Q: The target is a helix-turn-helix transcriptional regulator from Bacteroidota, possibly just one domain of it: MSAQLGNLEETILLLILILKDDDAYGVSIADAYLEKMNKTISIPAVHTVLKRLEDKGLVKSVLGDASPVRGGKRKRIYTVSKLGLSALNESKESRMMLWNMVPATSILK

The starting design is a 69-residue minibinder: DRLAEEFRRELKREYPDPEKIPEEGFARVFKRFVRRNGLSKDEAKRLYRRLMGEEDEDADERFEPLWNQ

This is the structural model for those sequences.
């Protein structure tokens, strides 16, 4: 059982959580990536990662109802699963452990 | 769907790192796959939808320019 996350997988999981009340779908995730990371990601790349995350059980999706806000278009909406949250927490804890080992003299004075 | 799984394998062979899949690279691999498998426009559109999220109407809007390139 692998809970290890690639860098892009972790980023996309976090963006789905950041979008919580604004529905996470392919385009909105790509837009959030540009806004928050100041980099572009292609729509096909987003969907490739979403498929990998879904195959690993780290996200779930449903087809959303038509919404006046989105011009009546139905979107496949993604959410982070309990396993996905666990994988994110594990990744965060691993990273923090290494940061705690960095000498204070190496960090901003 | 067998075609979607087959396409994903081909895409992964050309772009092992999904972070490096540019829009135009995806389009090139997709159109090559469509031609090789003799897919009609309707069949290619259904495949595209499955790749971009089943029943996602935004996928339809992006499909048309890709098909017409």

Where do they meet?

A: The site centres on the target's helical residues Ile43, Pro44, Ala45, His47, Thr48, Val49, Lys51 and Arg52. Around them lie Leu8 and Tyr33 in helices, Leu63 and Arg76 in strands, and Lys39, Ser42 and Lys73 to Lys75 in loops. All structures and binding effects here are computed, not measured. Each candidate carries binder substitutions and is compared with the parent, the best design so far.

Q: Leu51, in binder helix 3, grazes target His47. How does predicted affinity change with Leu51 to Met?

A: It falls sharply, and no reliable pose emerges. Such a marginal contact explains little; perhaps branched leucine supports the binder's fold better than flexible methionine.

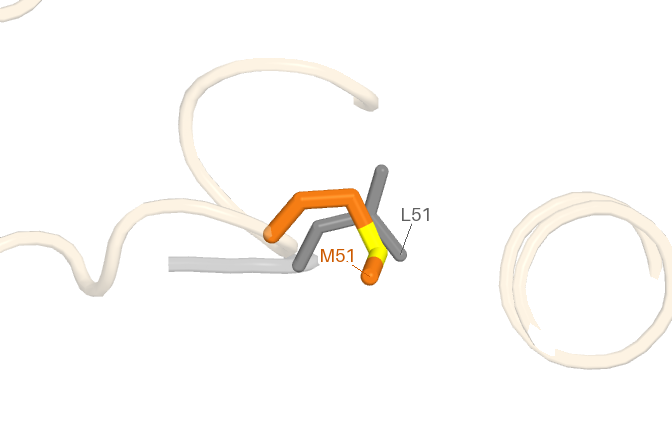
Leu51 to Met, with the old side chain gray and the new one orange; target residues, blue in these close-ups, are too distant to appear. Only one of the repeated predictions is pictured each time, with dashes for its possible hydrogen bonds; only those that persist from model to model count as bonds in the text.

Q: Arg8, in helix 1, lies against target Lys51 despite their like charges. Which way does affinity move with Arg8 to Phe?

A: Steeply downward in the prediction, with no dependable pose. Removing an apparent charge clash does not help; an aromatic ring may suit this polar spot poorly.

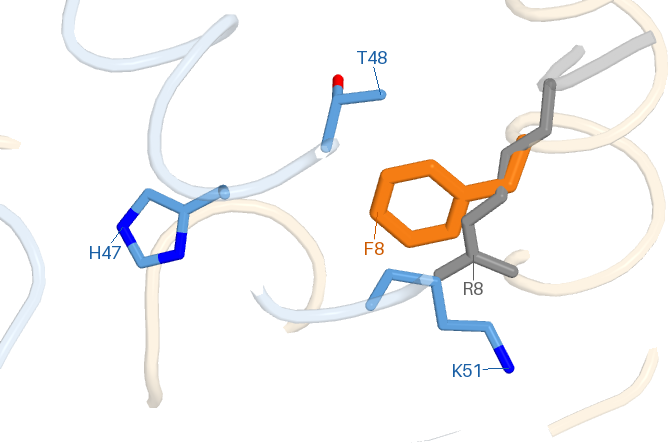
Arg8 to Phe, with target His47, Thr48 and Lys51.

Q: Glu23, in helix 2, rests against target Ser42 and Pro44 and hydrogen-bonds to the backbone of target Ile43. Any benefit from Glu23 to Asp?

A: None; it's a predicted liability. Asp23 only brushes those residues, and binder Asp58 loses its salt bridge to target Lys73. The charge is the same, so shorter reach is the likely problem.

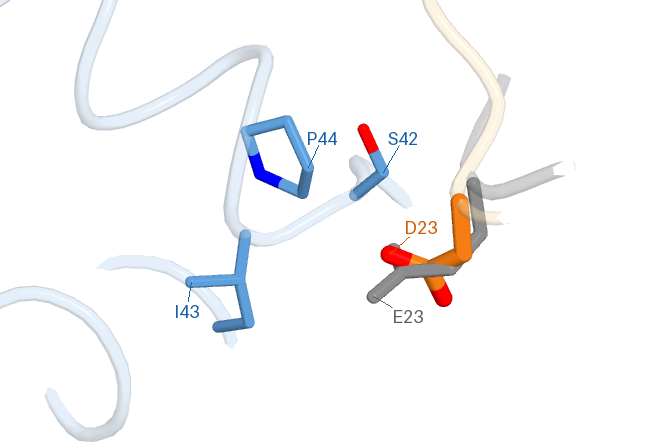
Glu23 to Asp, with target Ser42, Ile43 and Pro44.

Q: In helix 1, Glu5 has no lasting target contact, and Lys12 sits near the similarly charged target Arg52. Glu5 to Asp with Lys12 to Ser would impair recognition. True?

A: Not true; predicted recognition improves, and this becomes the parent. Ser12 hydrogen-bonds to target Arg52, while Asp5 makes no firm contact. Trading repulsion for a hydrogen bond is a plausible reason, though neither substitution is tested alone.

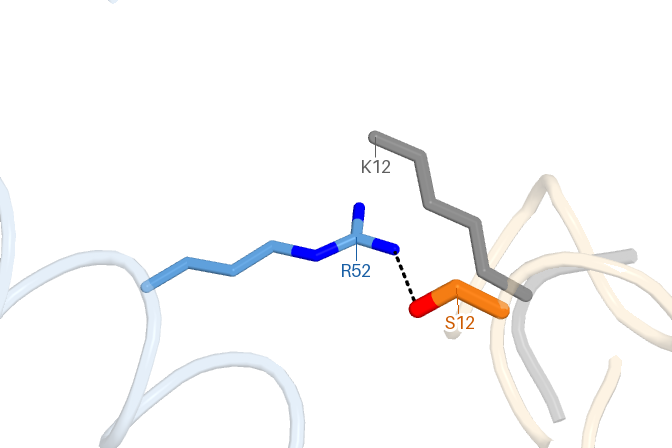
Lys12 to Ser, with target Arg52.

Q: Glu19, in a binder loop, leans on target Leu8 and forms a salt bridge with target Lys39. Characterise the effect of Glu19 to Lys.

A: Very unfavourable: predicted binding suffers, and the pose becomes uncertain. Reversing the charge presumably turns attraction to target Lys39 into repulsion.

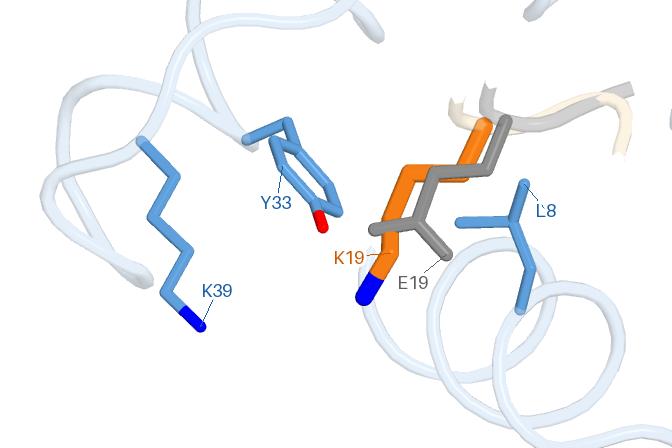
Glu19 to Lys, with target Leu8, Tyr33 and Lys39.

Q: In helix 3, Arg50 has no regular target contact and Leu51 skims target His47. Describe the effect of Arg50 to Lys with Leu51 to Met.

A: Predicted affinity falls a long way. Both positions keep their minimal involvement, but binder Met52 stops packing against target His47. Met51 is the suspect, given its showing alone.

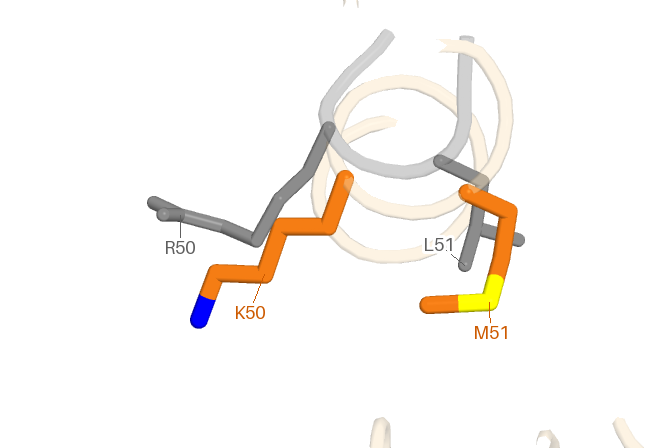
Arg50 to Lys and Leu51 to Met, with no target residue near enough to draw.

Q: Pro22, in the loop just before helix 2, lightly touches target Ser42. Where does affinity go with Pro22 to Thr?

A: Strongly upward in the prediction, making this the parent. Thr22 touches target Ser42 just as lightly, so that contact doesn't explain the gain. Threonine often caps the start of a helix with its hydroxyl, and it may steady the neighbouring binder residues Ile21 and Glu23.

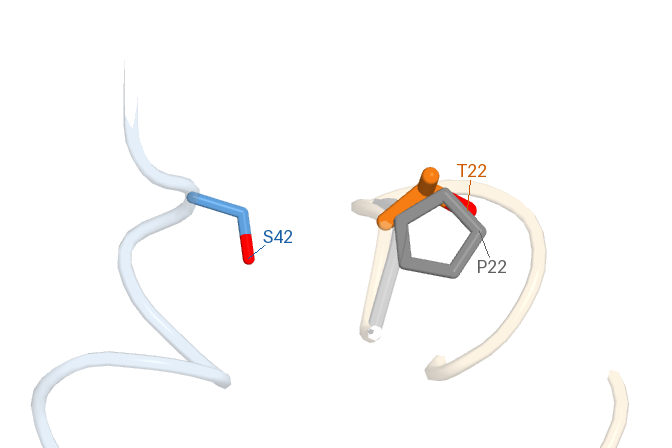
Pro22 to Thr, with target Ser42.

Q: Does Thr22 to Leu, at that same glancing contact with target Ser42, bring any benefit?

A: No, it's predicted to hurt. Leu22 still only grazes the serine, while binder Glu54 loses its salt bridge to target Lys75. Leucine, like proline, lacks a capping hydroxyl, which fits the idea that local structure matters here.

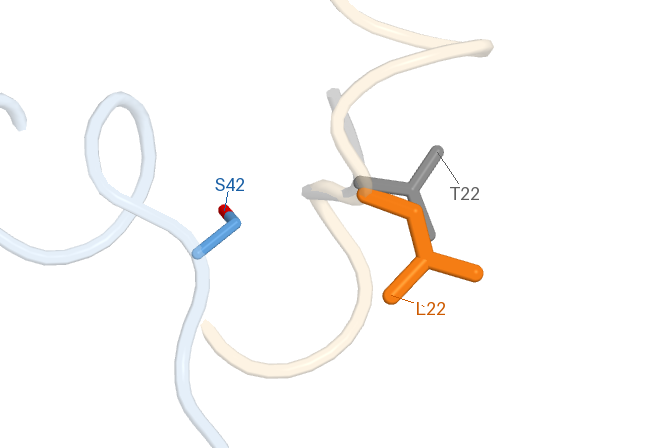
Thr22 to Leu, with target Ser42.

Q: The parent's Asp5 brushes target Lys51, and Arg8 lies against it. Would Asp5 to Gly with Arg8 to His impair recognition?

A: Yes, in the prediction. His8 still meets target Lys51, while Gly5 loses touch. Glycine may loosen helix 1, or histidine may replace arginine poorly; the two can't be separated.

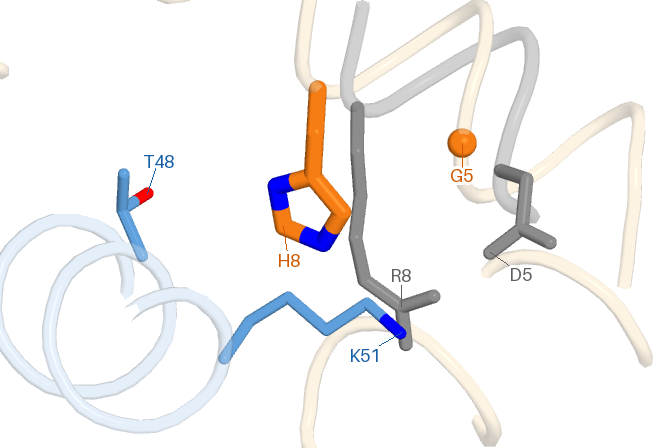
Asp5 to Gly and Arg8 to His, with target Thr48 and Lys51.

Q: Glu23 sits against target Ser42 and Pro44, and Leu51 grazes target His47. Characterise Glu23 to Asn with Leu51 to Met.

A: Unfavourable: modelled binding suffers. Asn23 makes only faint contact, as aspartate does, again suggesting insufficient reach. Met51 remains peripheral and binder Met52 shifts from target His47 to Ile43, so either substitution could contribute.

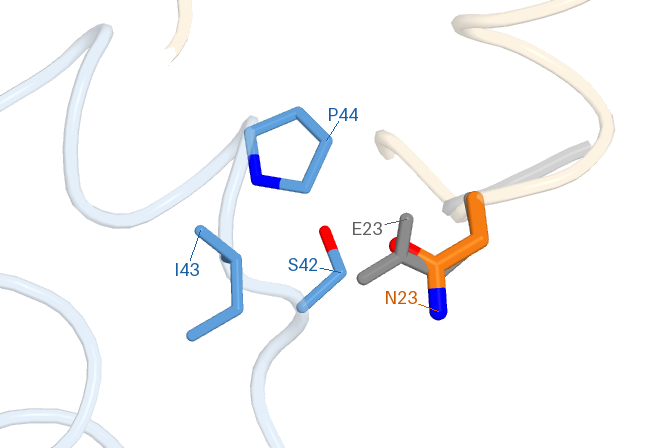
Glu23 to Asn, with target Ser42, Ile43 and Pro44.

Q: What does Leu51 to Met do alone in this parent, where the leucine still skims target His47?

A: Predicted affinity falls. Met51 skims it too, but binder Met52 again trades packing against target His47 for Ile43. Position 51 seems to act indirectly, perhaps by positioning its neighbour.

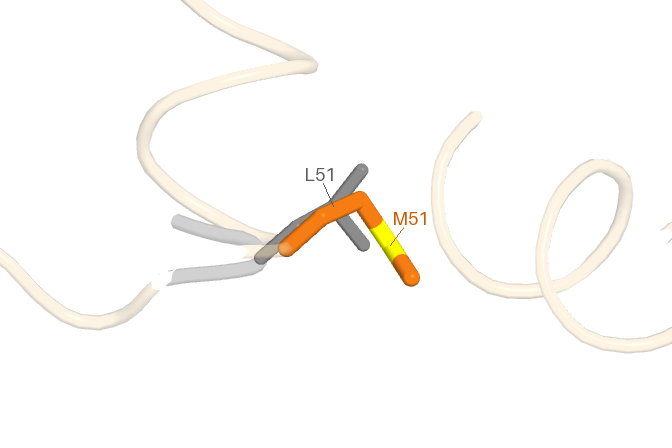
Leu51 to Met, with no target residue close enough to show.

Q: Asp56, in the loop before helix 4, has no consistent target contact. Which way does affinity move with Asp56 to Ser?

A: Essentially nowhere in the prediction, so the parent stays. Ser56 brushes target Arg74, and a few contacts elsewhere drop away, including binder Gly53's backbone hydrogen bond with target Arg76. The acid at position 56 appears dispensable.

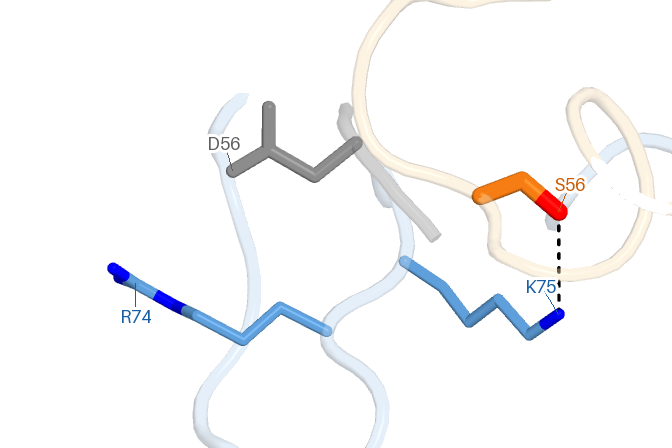
Asp56 to Ser, with the old binder laid onto the new pose beside target Arg74 and Lys75.

Q: Arg36, in helix 2, doesn't engage the target, and Leu51 is just within reach of target His47. Any benefit from Arg36 to Glu with Leu51 to Met?

A: None; the pair is a predicted liability. Neither gains a contact, and binder Gly53 and Glu54 lose their hold on target Arg76 and Lys75. Met51 alone is unfavourable, so Glu36's role is unclear.

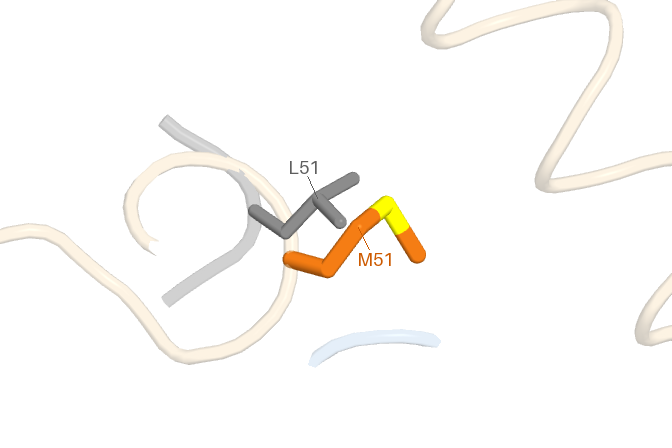
Leu51 to Met, with no target residue in drawing range.

Q: Asp5 grazes target Lys51. Met52, in helix 3, nestles against target Pro44 and His47, and its backbone hydrogen-bonds to the histidine. Asp5 to Trp with Met52 to Glu would impair recognition. True?

A: True, as modelled. Glu52 keeps the packing against target His47 but loses the hydrogen bond and target Pro44; Trp5 finds no partner. A charged group probably suits the nonpolar proline ring poorly, though Trp5 may share the blame.

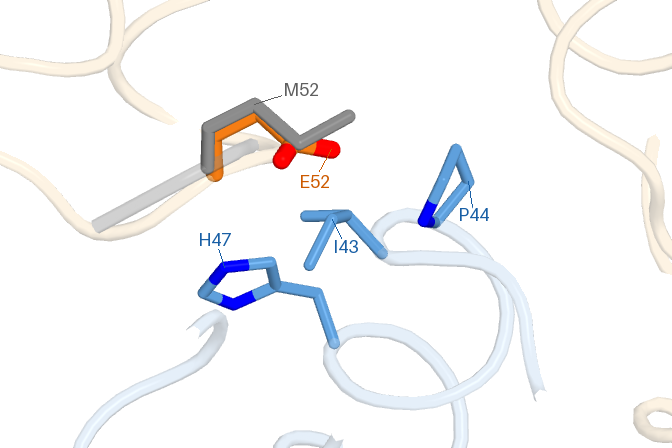
Met52 to Glu, with target Ile43, Pro44 and His47.

Q: Arg8 rests against target Lys51, and loop residue Tyr15 brushes target Arg52. Characterise Arg8 to Gln with Tyr15 to Leu.

A: Strongly unfavourable for predicted binding. Gln8 still meets target Lys51, and binder Asp5 gains a salt bridge to it. However, Leu15 is out of contact, binder Pro18 leaves target Thr48, and binder Glu19 loses the parent's hydrogen bond to target Tyr33. Either substitution might unsettle that loop.

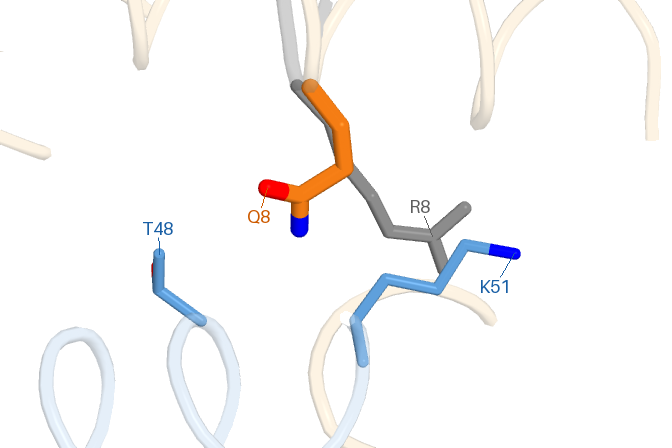
Arg8 to Gln, with target Thr48 and Lys51.

Q: Arg8 adjoins target Lys51, while Arg62, in helix 4, has no stable target contact in this parent. Describe the effect of Arg8 to Lys with Arg62 to Lys.

A: Predicted affinity drops sharply. Lys8 keeps the contact and Lys62 grazes target Ile43, but binder Ser12 and Glu54 lose their bonds to target Arg52 and Lys75. Charge alone apparently can't replace arginine at one or both positions.

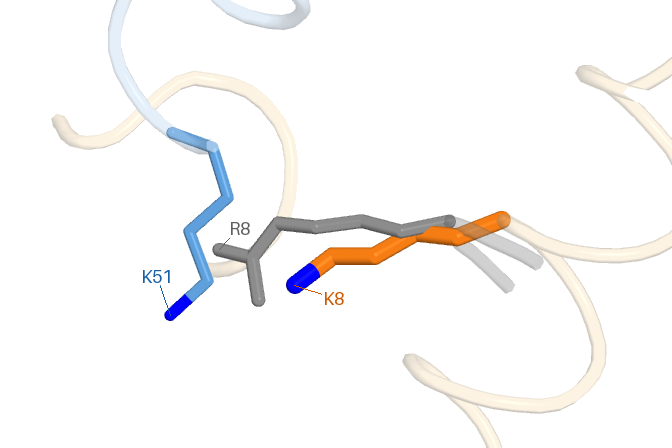
Arg8 to Lys, with target Lys51.

Q: Glu19 engages target Leu8, Tyr33 and Lys39, and Phe26, in helix 2, covers target Pro44. Where does affinity go with Glu19 to Pro and Phe26 to Leu?

A: Far downward in the prediction, with no trustworthy pose. Proline can't make glutamate's polar bonds, and leucine lacks an aromatic face for the target's proline ring. Either loss could be responsible.

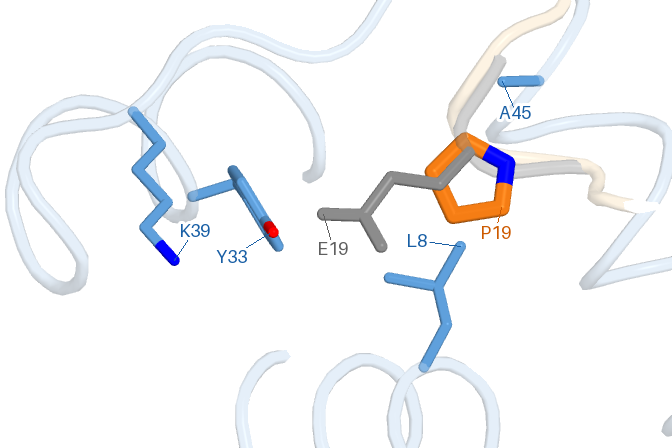
Glu19 to Pro, with target Leu8, Tyr33, Lys39 and Ala45.

Q: Phe7, in helix 1, makes no sustained target contact. Any benefit from Phe7 to Ala?

A: No predicted benefit and no real harm; the parent stays. Ala7 is also uninvolved. Binder Gly53 and Glu54 lose their contacts with target Arg76 and Lys75 here too, so those losses alone probably don't explain other candidates' declines.

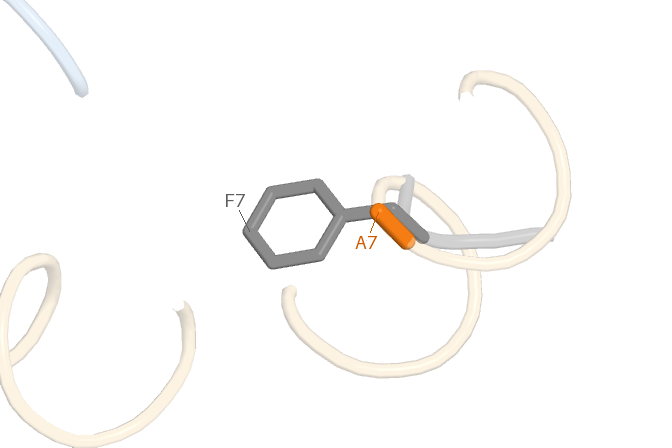
Phe7 to Ala, with no target residue near enough to appear.

Q: Arg8 lies against target Lys51, and Glu61, in helix 4, forms a salt bridge with target Lys73. Would Arg8 to Ile with Glu61 to Asp impair recognition?

A: Yes, severely in the prediction. Yet Ile8 contacts target Thr48, Lys51 and Arg52, and Asp61 keeps the salt bridge. Binder Pro18 does leave target Thr48, but the contacts don't clearly explain so large a drop or assign it to either substitution.

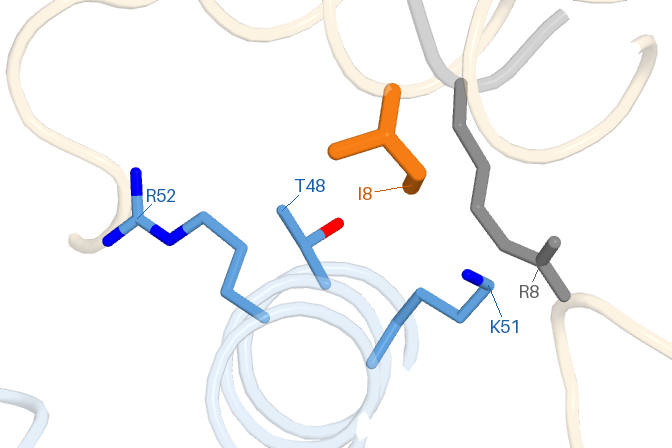
Arg8 to Ile, with target Thr48, Lys51 and Arg52.

Q: Which design is best overall?

A: The one carrying Glu5 to Asp, Lys12 to Ser and Pro22 to Thr. Its modelled interface is confident, and it is predicted to bind far better than the start.

Its sequence is: DRLADEFRRELSREYPDPEKITEEGFARVFKRFVRRNGLSKDEAKRLYRRLMGEEDEDADERFEPLWNQ

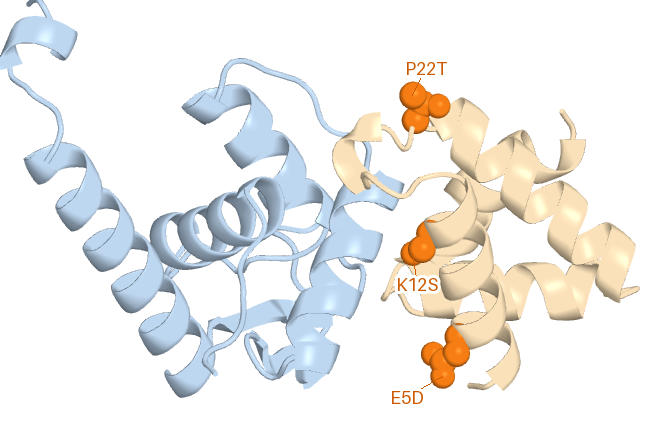
The final complex, with the target pale blue, the binder pale orange and side chains that differ from the start as orange spheres.

Q: What does this target want from a binder?

A: The predictions favour nonpolar cover for its central helix: binder Pro18 and Ile21 over target Ala45, Thr48, Val49 and Arg52, with binder Phe26 and Met52 around target Pro44 and His47. They favour acids facing the target's lysines: binder Glu19 at Lys39, and binder Glu54, Asp58 and Glu61 at Lys73 and Lys75. Several of these are supported only by their modelled contacts.

They also favour glutamate's reach at binder position 23, threonine at 22 and, less certainly, a small polar residue at 12 facing target Arg52. They disfavour a positive charge at binder position 19, shorter side chains at 23 and methionine in place of Leu51. Binder Arg8 looks worth keeping despite the nearby like charge: every candidate replacing it fares worse, though only phenylalanine is tested alone.